Q: The target is a CARDB domain-containing protein from Kitasatospora.

Target sequence: MLATLDTGGNALGDVVITGVPRARTGGLHAVVVTITNTGLDTASYAVQVDFTDTSGKTVDSAVVGAERLPAGEQAQPVAFSRAPADQTLLPVVVKAVRF

Starting nanobody: QVQLQESGGGLVQPGGSLRLSCAASGRPISKAIIGWFRQAPGKGREFVASIFAAIDETDYTDSVKGRFTISRDNAKNTMYLQMNNLKPEDTATYYCARARRIMISGDPGDYGHWGQGTQVTVSS

Structure prediction before any mutation:
């Protein structure tokens, strides 16, 4: 879990997730995490994605990001869960940190 | 160039404690993911613990939870592994490593810069 966001570091507005169909991943739960550096300086990003069940309970979490992403540029790391493939999981970006 | 150097290994009795250090040169560990791995003879490298120092996130393999604590001192660019209640099965060469990208992972293939290792022996 991400421990803190600093005042320059809350980056939820820079992050969008796109699900990957499980047929394409061989059964892994996966999302593409699109990070856009909308700031003026090169920065690194860390993004926490929780995989929640249909009741909203977190089943699994992943942290992915981008190191030294130039201003105006985009990175697309993939977050995975190894939770059972027959379980329905809803991915949620719970934190994003710019640092 | 990033360099990592482990220290603090040694011989200890079961139930004893050791503190390993991983001193880094080059890029700061404060913005990186650093992991501890261990390797017993004839085995592959096994994940022990990691820290994402920028946000103080830690992860541990199940067999060490409650016994091992990872920490860091950013001013010294050094990460530590406090190992308590040591057992003979903890005997291994311990390596620290820096992740290739910002991704929390226990897979040694996701780590690109490795130390040379420090031996921990827990005599039974």
């Amino acid at each position: 879990m991400l421990a803190t966001l600093d005042t320059g570091g809350n980056a939820l507005g820079d992050v969008v997730i796109t699900g990957v169909p499980r047929a394409r991943t061989g059964g892994l739960h996966a999302v593409v995490v699109t990070i856009t550096n909308t700031g003026l300086d090169t920065a690194s990003y860390a993004v926490q994605v929780d995989f929640t069940d249909t009741s909203g309970k977190t089943v699994d979490s992943a942290v992915v990001g981008a190191e030294r992403l130039p201003a105006g540029e985009q990175a697309q790391p993939v977050a995975f869960s190894r939770a059972p493939a027959d379980q329905t999981l809803l991915p949620v970006v719970v934190k994003a940190v710019r640092f | 160039q990033v360099q990592l150097q482990e220290s603090g290994g040694g011989l200890v009795q079961p139930g004893g404690s050791l503190r390993l250090s991983c001193a880094a040169s080059g890029r700061p560990i404060s913005k990186a993911i650093i992991g501890w791995f261990r390797q017993a003879p004839g085995k592959g490298r096994e994940f022990v613990a990691s820290i994402f120092a920028a946000i103080d996130e830690t992860d541990y393999t199940d067999s060490v939870k409650g016994r091992f604590t990872i920490s860091r001192d950013n001013a010294k660019n050094t990460m530590y592994l406090q190992m308590n209640n040591l057992k003979p099965e903890d005997t291994a060469t311990y390596y620290c490593a820096r992740a290739r990208r910002i991704m929390i992972s226990g897979d040694p293939g996701d780590y690109g810069h490795w130390g040379q290792g420090t031996q921990v022996t827990v005599s039974s």

A: All structures and binding effects here are computed, not measured, and may be mistaken.

Q: Numbering each chain sequentially, binder R27 in CDR1 forms a salt bridge with target E67, near the like-charged R68. What does R27→Q do?

A: Predicted affinity decreases, and the variant cannot be placed reliably. Losing the attraction to E67 may be responsible.

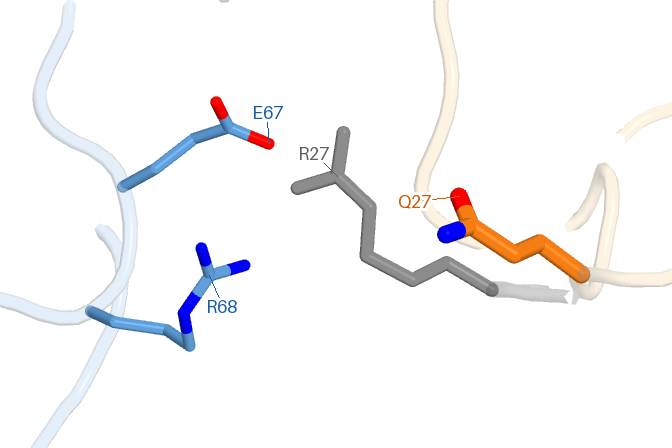
R27→Q is shown with the old side chain gray, the new one orange, and target E67 and R68 blue. Only one of the repeated predictions is pictured each time, with dashes for its possible hydrogen bonds; the text follows the consensus of the predictions, so the two can differ.

Q: What about R100→K/M103→I in CDR3? R100 grazes target E67, and M103 brushes target V63 and V64.

A: This is a poorer predicted binder than the start. Its position is uncertain, and those faint contacts do not explain the decline.

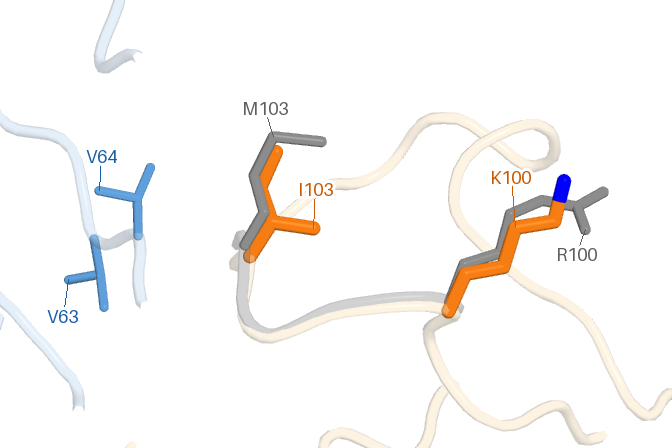
R100→K/M103→I is shown with target V63 and V64.

Q: Binder E57 in CDR2 rests on target M1 and L2 and hydrogen-bonds to the backbone of M1, L2 and A3. How does E57→F fare?

A: Predicted binding is greatly improved, making this the template for further substitutions. F57 lies against target Q48, S61 and V63, while binder I55 gains contact with target A46, V47 and Q48. The ring probably favors the strand surface, where it can bury nonpolar area, over the target's N-terminus.

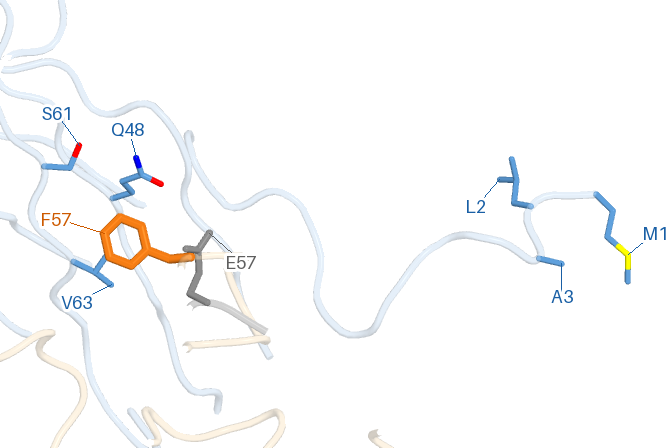
E57→F is shown with target M1, L2, A3, Q48, S61 and V63.

Q: And K31→M/A54→F/R100→N/M103→I? Binder K31 and A54 touch target F99, while R100 and M103 skim the target.

A: Predicted affinity decreases sharply, with no dependable binding arrangement. Phenylalanine may be too bulky beside F99, but no substitution can be singled out.

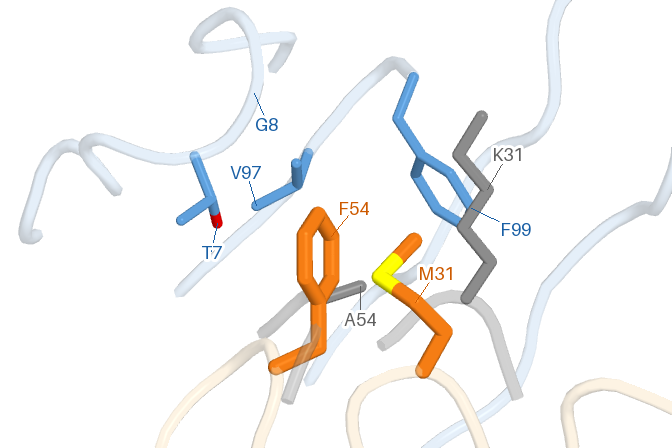
K31→M/A54→F is shown with target T7, G8, V97 and F99.

Q: What happens with F52→L/I55→F/D56→Y/M103→Y? F52 covers target A46, V63 and F99, and I55 sits among target A46, V47, Q48, V63, K95 and V97. Binder D56 and M103 make only light contact.

A: The set is predicted to be very damaging, and no convincing complex emerges. Reshaping two well-packed side chains together may spoil the fit of CDR2.

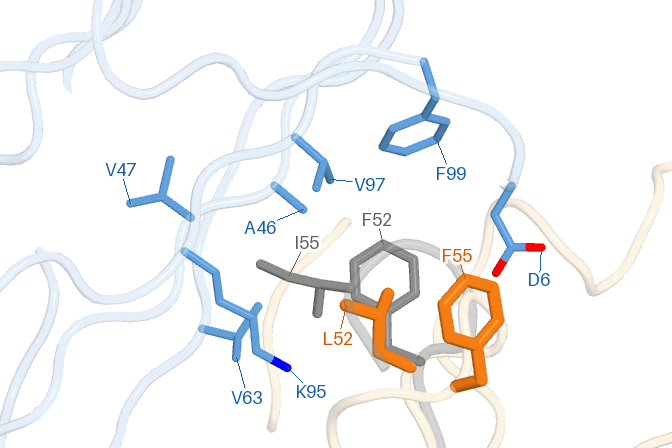
F52→L/I55→F is overlaid on the earlier design's pose, by target A46, V63, K95, V97 and F99.

Q: Binder I104 touches target V63 and shares a backbone hydrogen bond with it; binder G106 has no lasting contact. What follows from I104→R/G106→Y?

A: Predicted affinity increases, and this becomes the template. The binder shifts, with R104 keeping the V63 interactions and adding a salt bridge to target D60, contact with A62, and hydrogen bonds to the S61 and F80 backbones. Binder Y106 meets target R82, and binder I102 reaches target V64. The new charge pair plausibly helps, though neither substitution is tested alone.

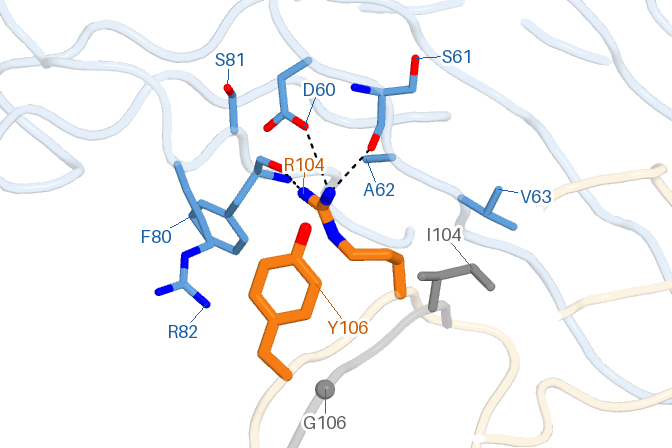
I104→R/G106→Y is shown with target D60, S61, A62, V63, F80 and R82.

Q: How about A54→V/I55→L/T58→I/G109→E? A54 touches target F99, and I55 contacts target A46, V47, Q48, K95 and V97. Binder T58 and G109 have no stable target partner.

A: The variant is a better predicted binder and is carried forward as the template. V54 spans target V97 and F99, while L55 trades target V47 for V63 and keeps its backbone hydrogen bond to K95. Target F99 now meets binder I102 instead of F52, and binder R104 releases target A62 and F80. Since I58 and E109 remain out of steady contact, a closer hydrophobic fit at 54 and 55 is the likelier, unproven, explanation.

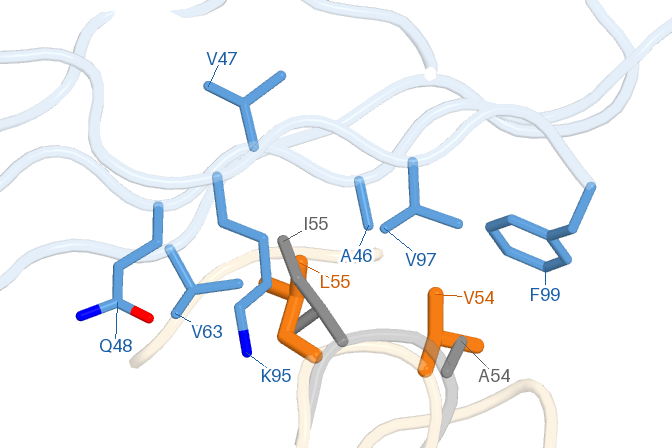
A54→V/I55→L is shown with target A46, V47, Q48, V63, K95, V97 and F99.

Q: What does L55→V/S105→T do? L55 nestles among target A46, Q48, V63, K95 and V97, whereas binder S105 makes no consistent contact.

A: Predicted binding is reduced. V55 loses Q48 and V97, and binder R104 stops packing against V63, although binder V54 picks up A46. Valine is probably too short to fill leucine's space.

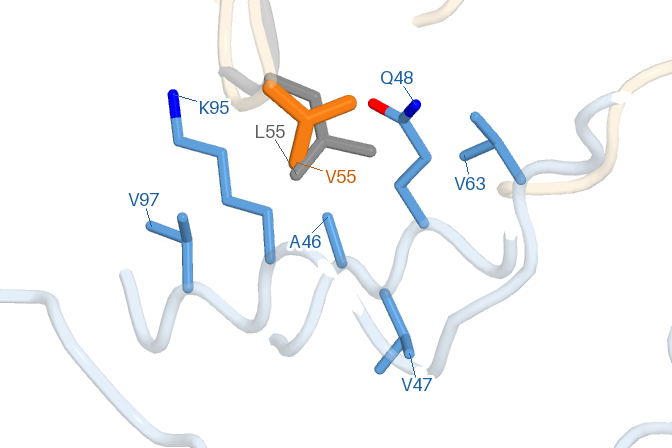
L55→V is shown with target A46, Q48, V63, K95 and V97.

Q: And R27→G/L55→M/D56→V/I102→H? Binder R27 now lacks a steady partner, L55 fills its patch, and D56 grazes target K95. Binder I102 contacts target A46, V64, G65, E67 and F99, pairing backbones with G65.

A: The predicted effect is strongly negative, and the binder's placement is unresolved. Polar histidine may suit the largely nonpolar site of I102 poorly, though the other changes could contribute.

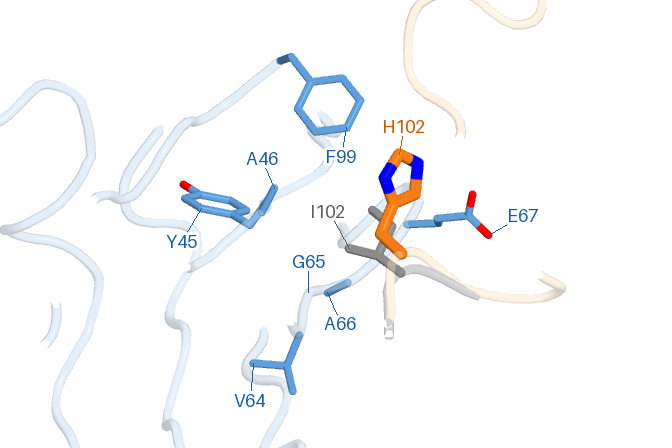
I102→H is overlaid on the earlier design's pose, by target A46, V64, G65, E67 and F99.

Q: Binder S105 has no regular contact, and Y106 now only brushes target R82. What comes of S105→T/Y106→I?

A: Predicted binding is essentially unchanged, so the template stays. Neither new residue holds onto the target, and binder I102 loses target V64. Both positions seem peripheral, which points to valine as the cause of the L55→V/S105→T decline.

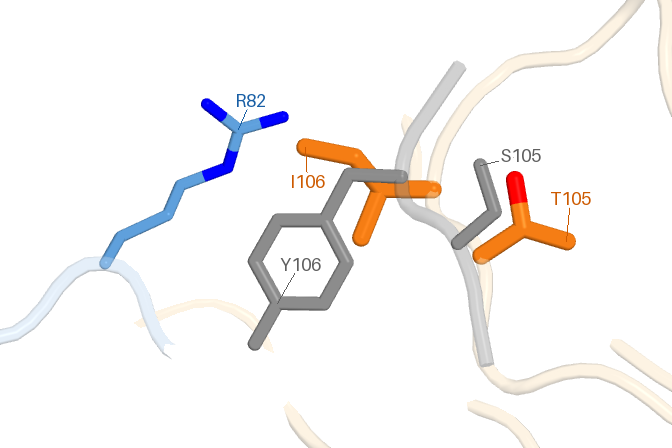
S105→T/Y106→I is shown with target R82.

Q: What about V54→L/L55→Q/I102→Y/M103→K? V54 lies on target V97 and F99, L55 and I102 both touch target A46 among other residues, and M103 skims target V63 and V64.

A: This is a far poorer predicted binder, without a trustworthy pose. Added polarity at 55 and bulk at 54 and 102 could each disturb the hydrophobic packing.

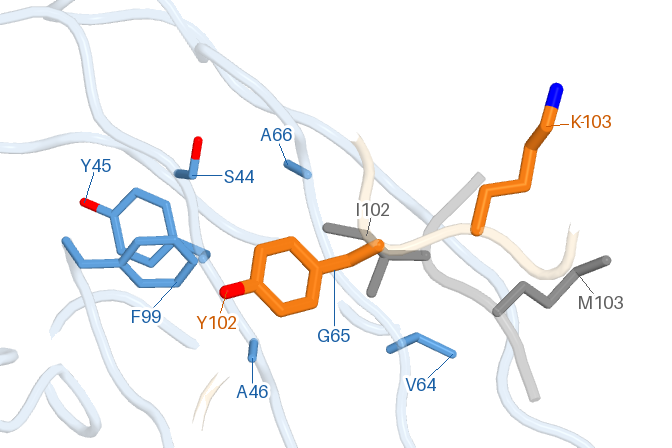
I102→Y/M103→K is shown with target Y45, A46, V64, G65 and F99.

Q: Binder D56 lightly touches target K95, and F57 covers target Q48, S61 and V63. How does D56→E/F57→I compare with the template?

A: Predicted affinity decreases. E56 still hardly reaches K95, I57 only grazes Q48 and V63, and binder R104 loses its salt bridge to target D60. Isoleucine probably cannot replace the ring's broad face.

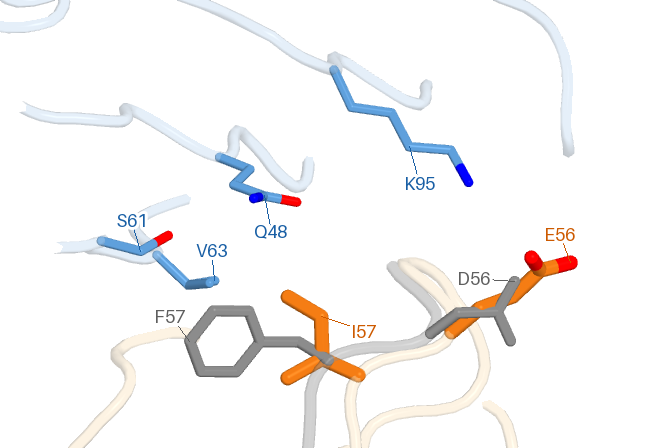
D56→E/F57→I is shown with target Q48, S61, V63 and K95.

Q: And L55→V/D56→Q, where L55 reaches from target Q48 to V97 and D56 brushes target K95?

A: The pair is predicted to be damaging. V55 again misses Q48 and V97, and Q56 remains marginal. Binder V54 gains target A46, and binder R104 regains target A62 and F80, apparently without offsetting the shorter side chain.

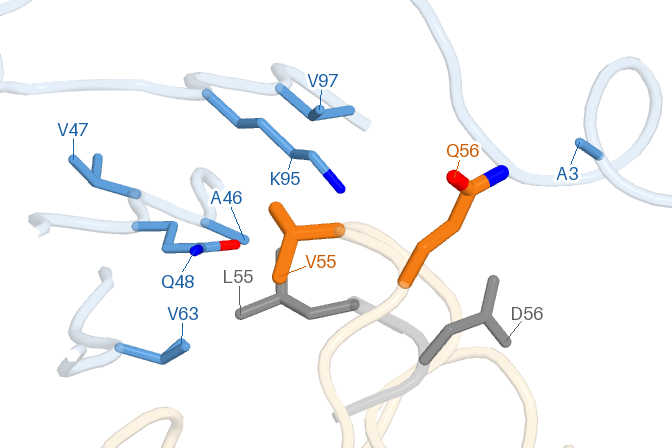
L55→V/D56→Q is shown with target A46, Q48, V63, K95 and V97.

Q: Starting from those same template contacts, what does L55→V/D56→N do?

A: Predicted binding is reduced here too. V55 keeps target V97 this time, N56 skims target K95, and binder V54 and R104 make the same gains. Every V55 variant loses that position's contact with target Q48, suggesting that leucine's reach matters.

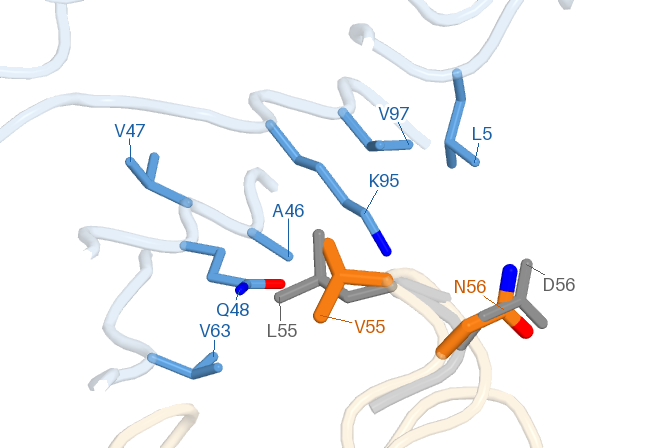
L55→V/D56→N is shown with target A46, Q48, V63, K95 and V97.

Q: What happens with L55→E/F57→V/R104→G/S105→L? Binder L55 and F57 share target Q48 and V63, R104 pairs with target D60, and S105 is unengaged.

A: Predicted affinity decreases steeply, and no clear binding mode remains. Likely causes include a charge in a mostly nonpolar patch, the missing ring and the lost salt bridge, but their effects cannot be separated.

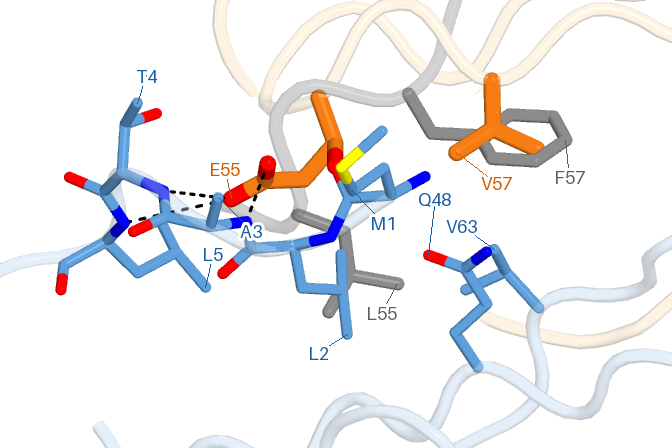
L55→E/F57→V is shown with target M1 through L5, Q48 and V63.

Q: How does F57→L/S105→D fare, given that F57 lies on target Q48, S61 and V63 and S105 has no firm contact?

A: The predicted effect is negative. L57 retains only Q48. Binder D56 gains a salt bridge to target K95, but binder R104 loses its bridge to target D60, and I102 leaves target V64. As with isoleucine, an aliphatic side chain seems to cover too little surface.

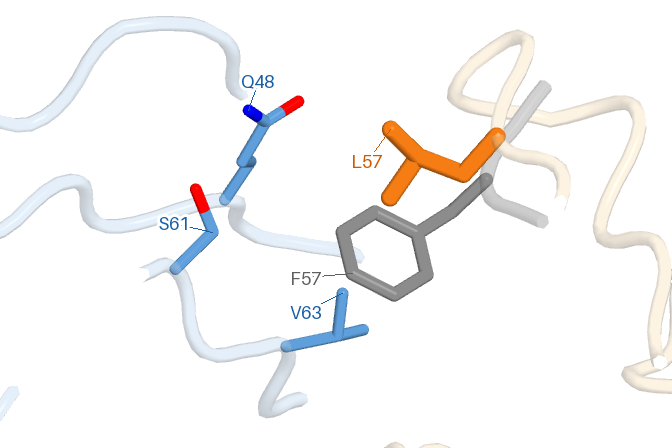
F57→L is shown with target Q48, S61 and V63.

Q: And L55→Y/F57→L/R100→D/I102→T? Binder L55, F57 and I102 press against the target's strands, while R100 grazes target E67.

A: Predicted binding is greatly reduced, and the complex is too uncertain to assign contacts. Altering three packing residues probably disrupts the fit, and aspartate might also repel E67.

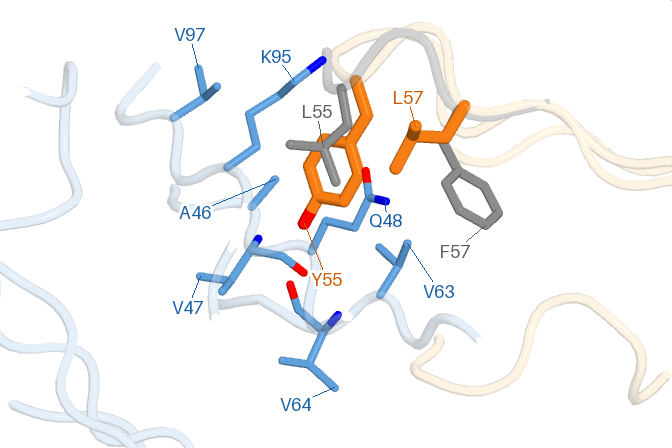
L55→Y/F57→L is overlaid on the earlier design's pose, by target A46, Q48, V63, K95 and V97.

Q: Binder F52 sits against target A46 and V63. What does F52→S do?

A: This substitution alone is predicted to be highly damaging. S52 touches only V63. Binder L55 exchanges target V97 for V47, binder I102 loses target V64, and the salt bridge from R104 to target D60 disappears. The ring appears both to cover a hydrophobic spot and to support neighboring contacts.

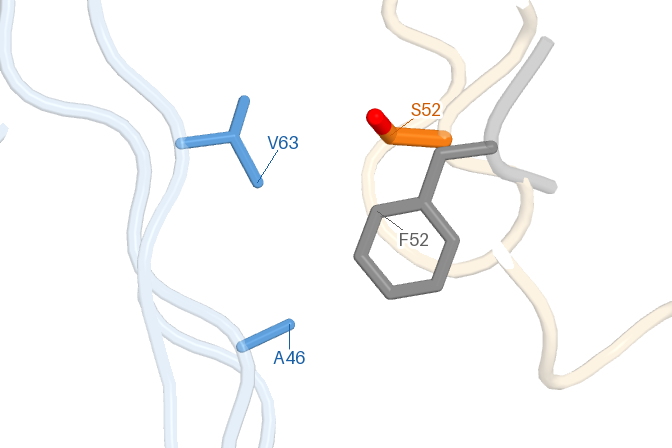
F52→S is shown with target A46 and V63.

Q: Which design is best overall?

A: It is the template carrying A54→V/I55→L/E57→F/T58→I/I104→R/G106→Y/G109→E, a far better predicted binder than the start, with a confidently modelled interface.

Final sequence: QVQLQESGGGLVQPGGSLRLSCAASGRPISKAIIGWFRQAPGKGREFVASIFAVLDFIDYTDSVKGRFTISRDNAKNTMYLQMNNLKPEDTATYYCARARRIMRSYDPEDYGHWGQGTQVTVSS

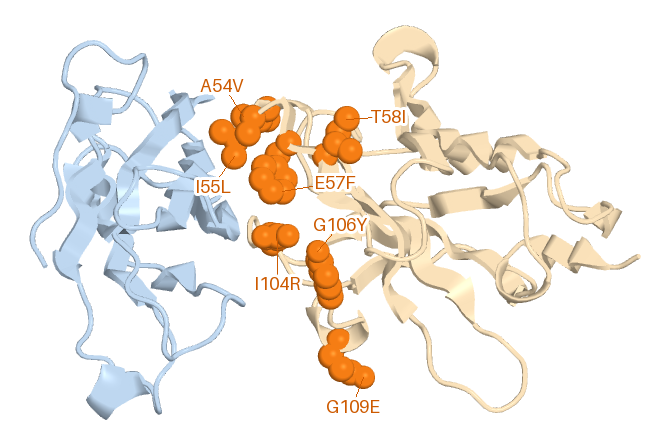
The final complex shows the target pale blue, the binder pale orange, and side chains that differ from the start as orange spheres.

Q: What does this target want from a binder?

A: The predictions favor close hydrophobic coverage of the target's strands around A46, Q48, V63, V97 and F99. In the binder's CDR2, that means phenylalanine at 52 and 57, each supported by a single substitution, leucine at 55 to reach target Q48, and a compact nonpolar residue such as valine at 54. Binder K31 also rests on target F99.

In CDR3, where the evidence comes from combined substitutions, they favor isoleucine at 102 and arginine at 104. These pair backbones with target G65 and V63 respectively, and the arginine offers a positive charge to target D60. Binder positions 105 and 106 appear more permissive.

The predictions argue against replacing the rings at 52 and 57 with smaller side chains or shortening 55 to valine. Less certainly, they also disfavor polar, charged or aromatic residues at 55, and polar or aromatic ones at 102.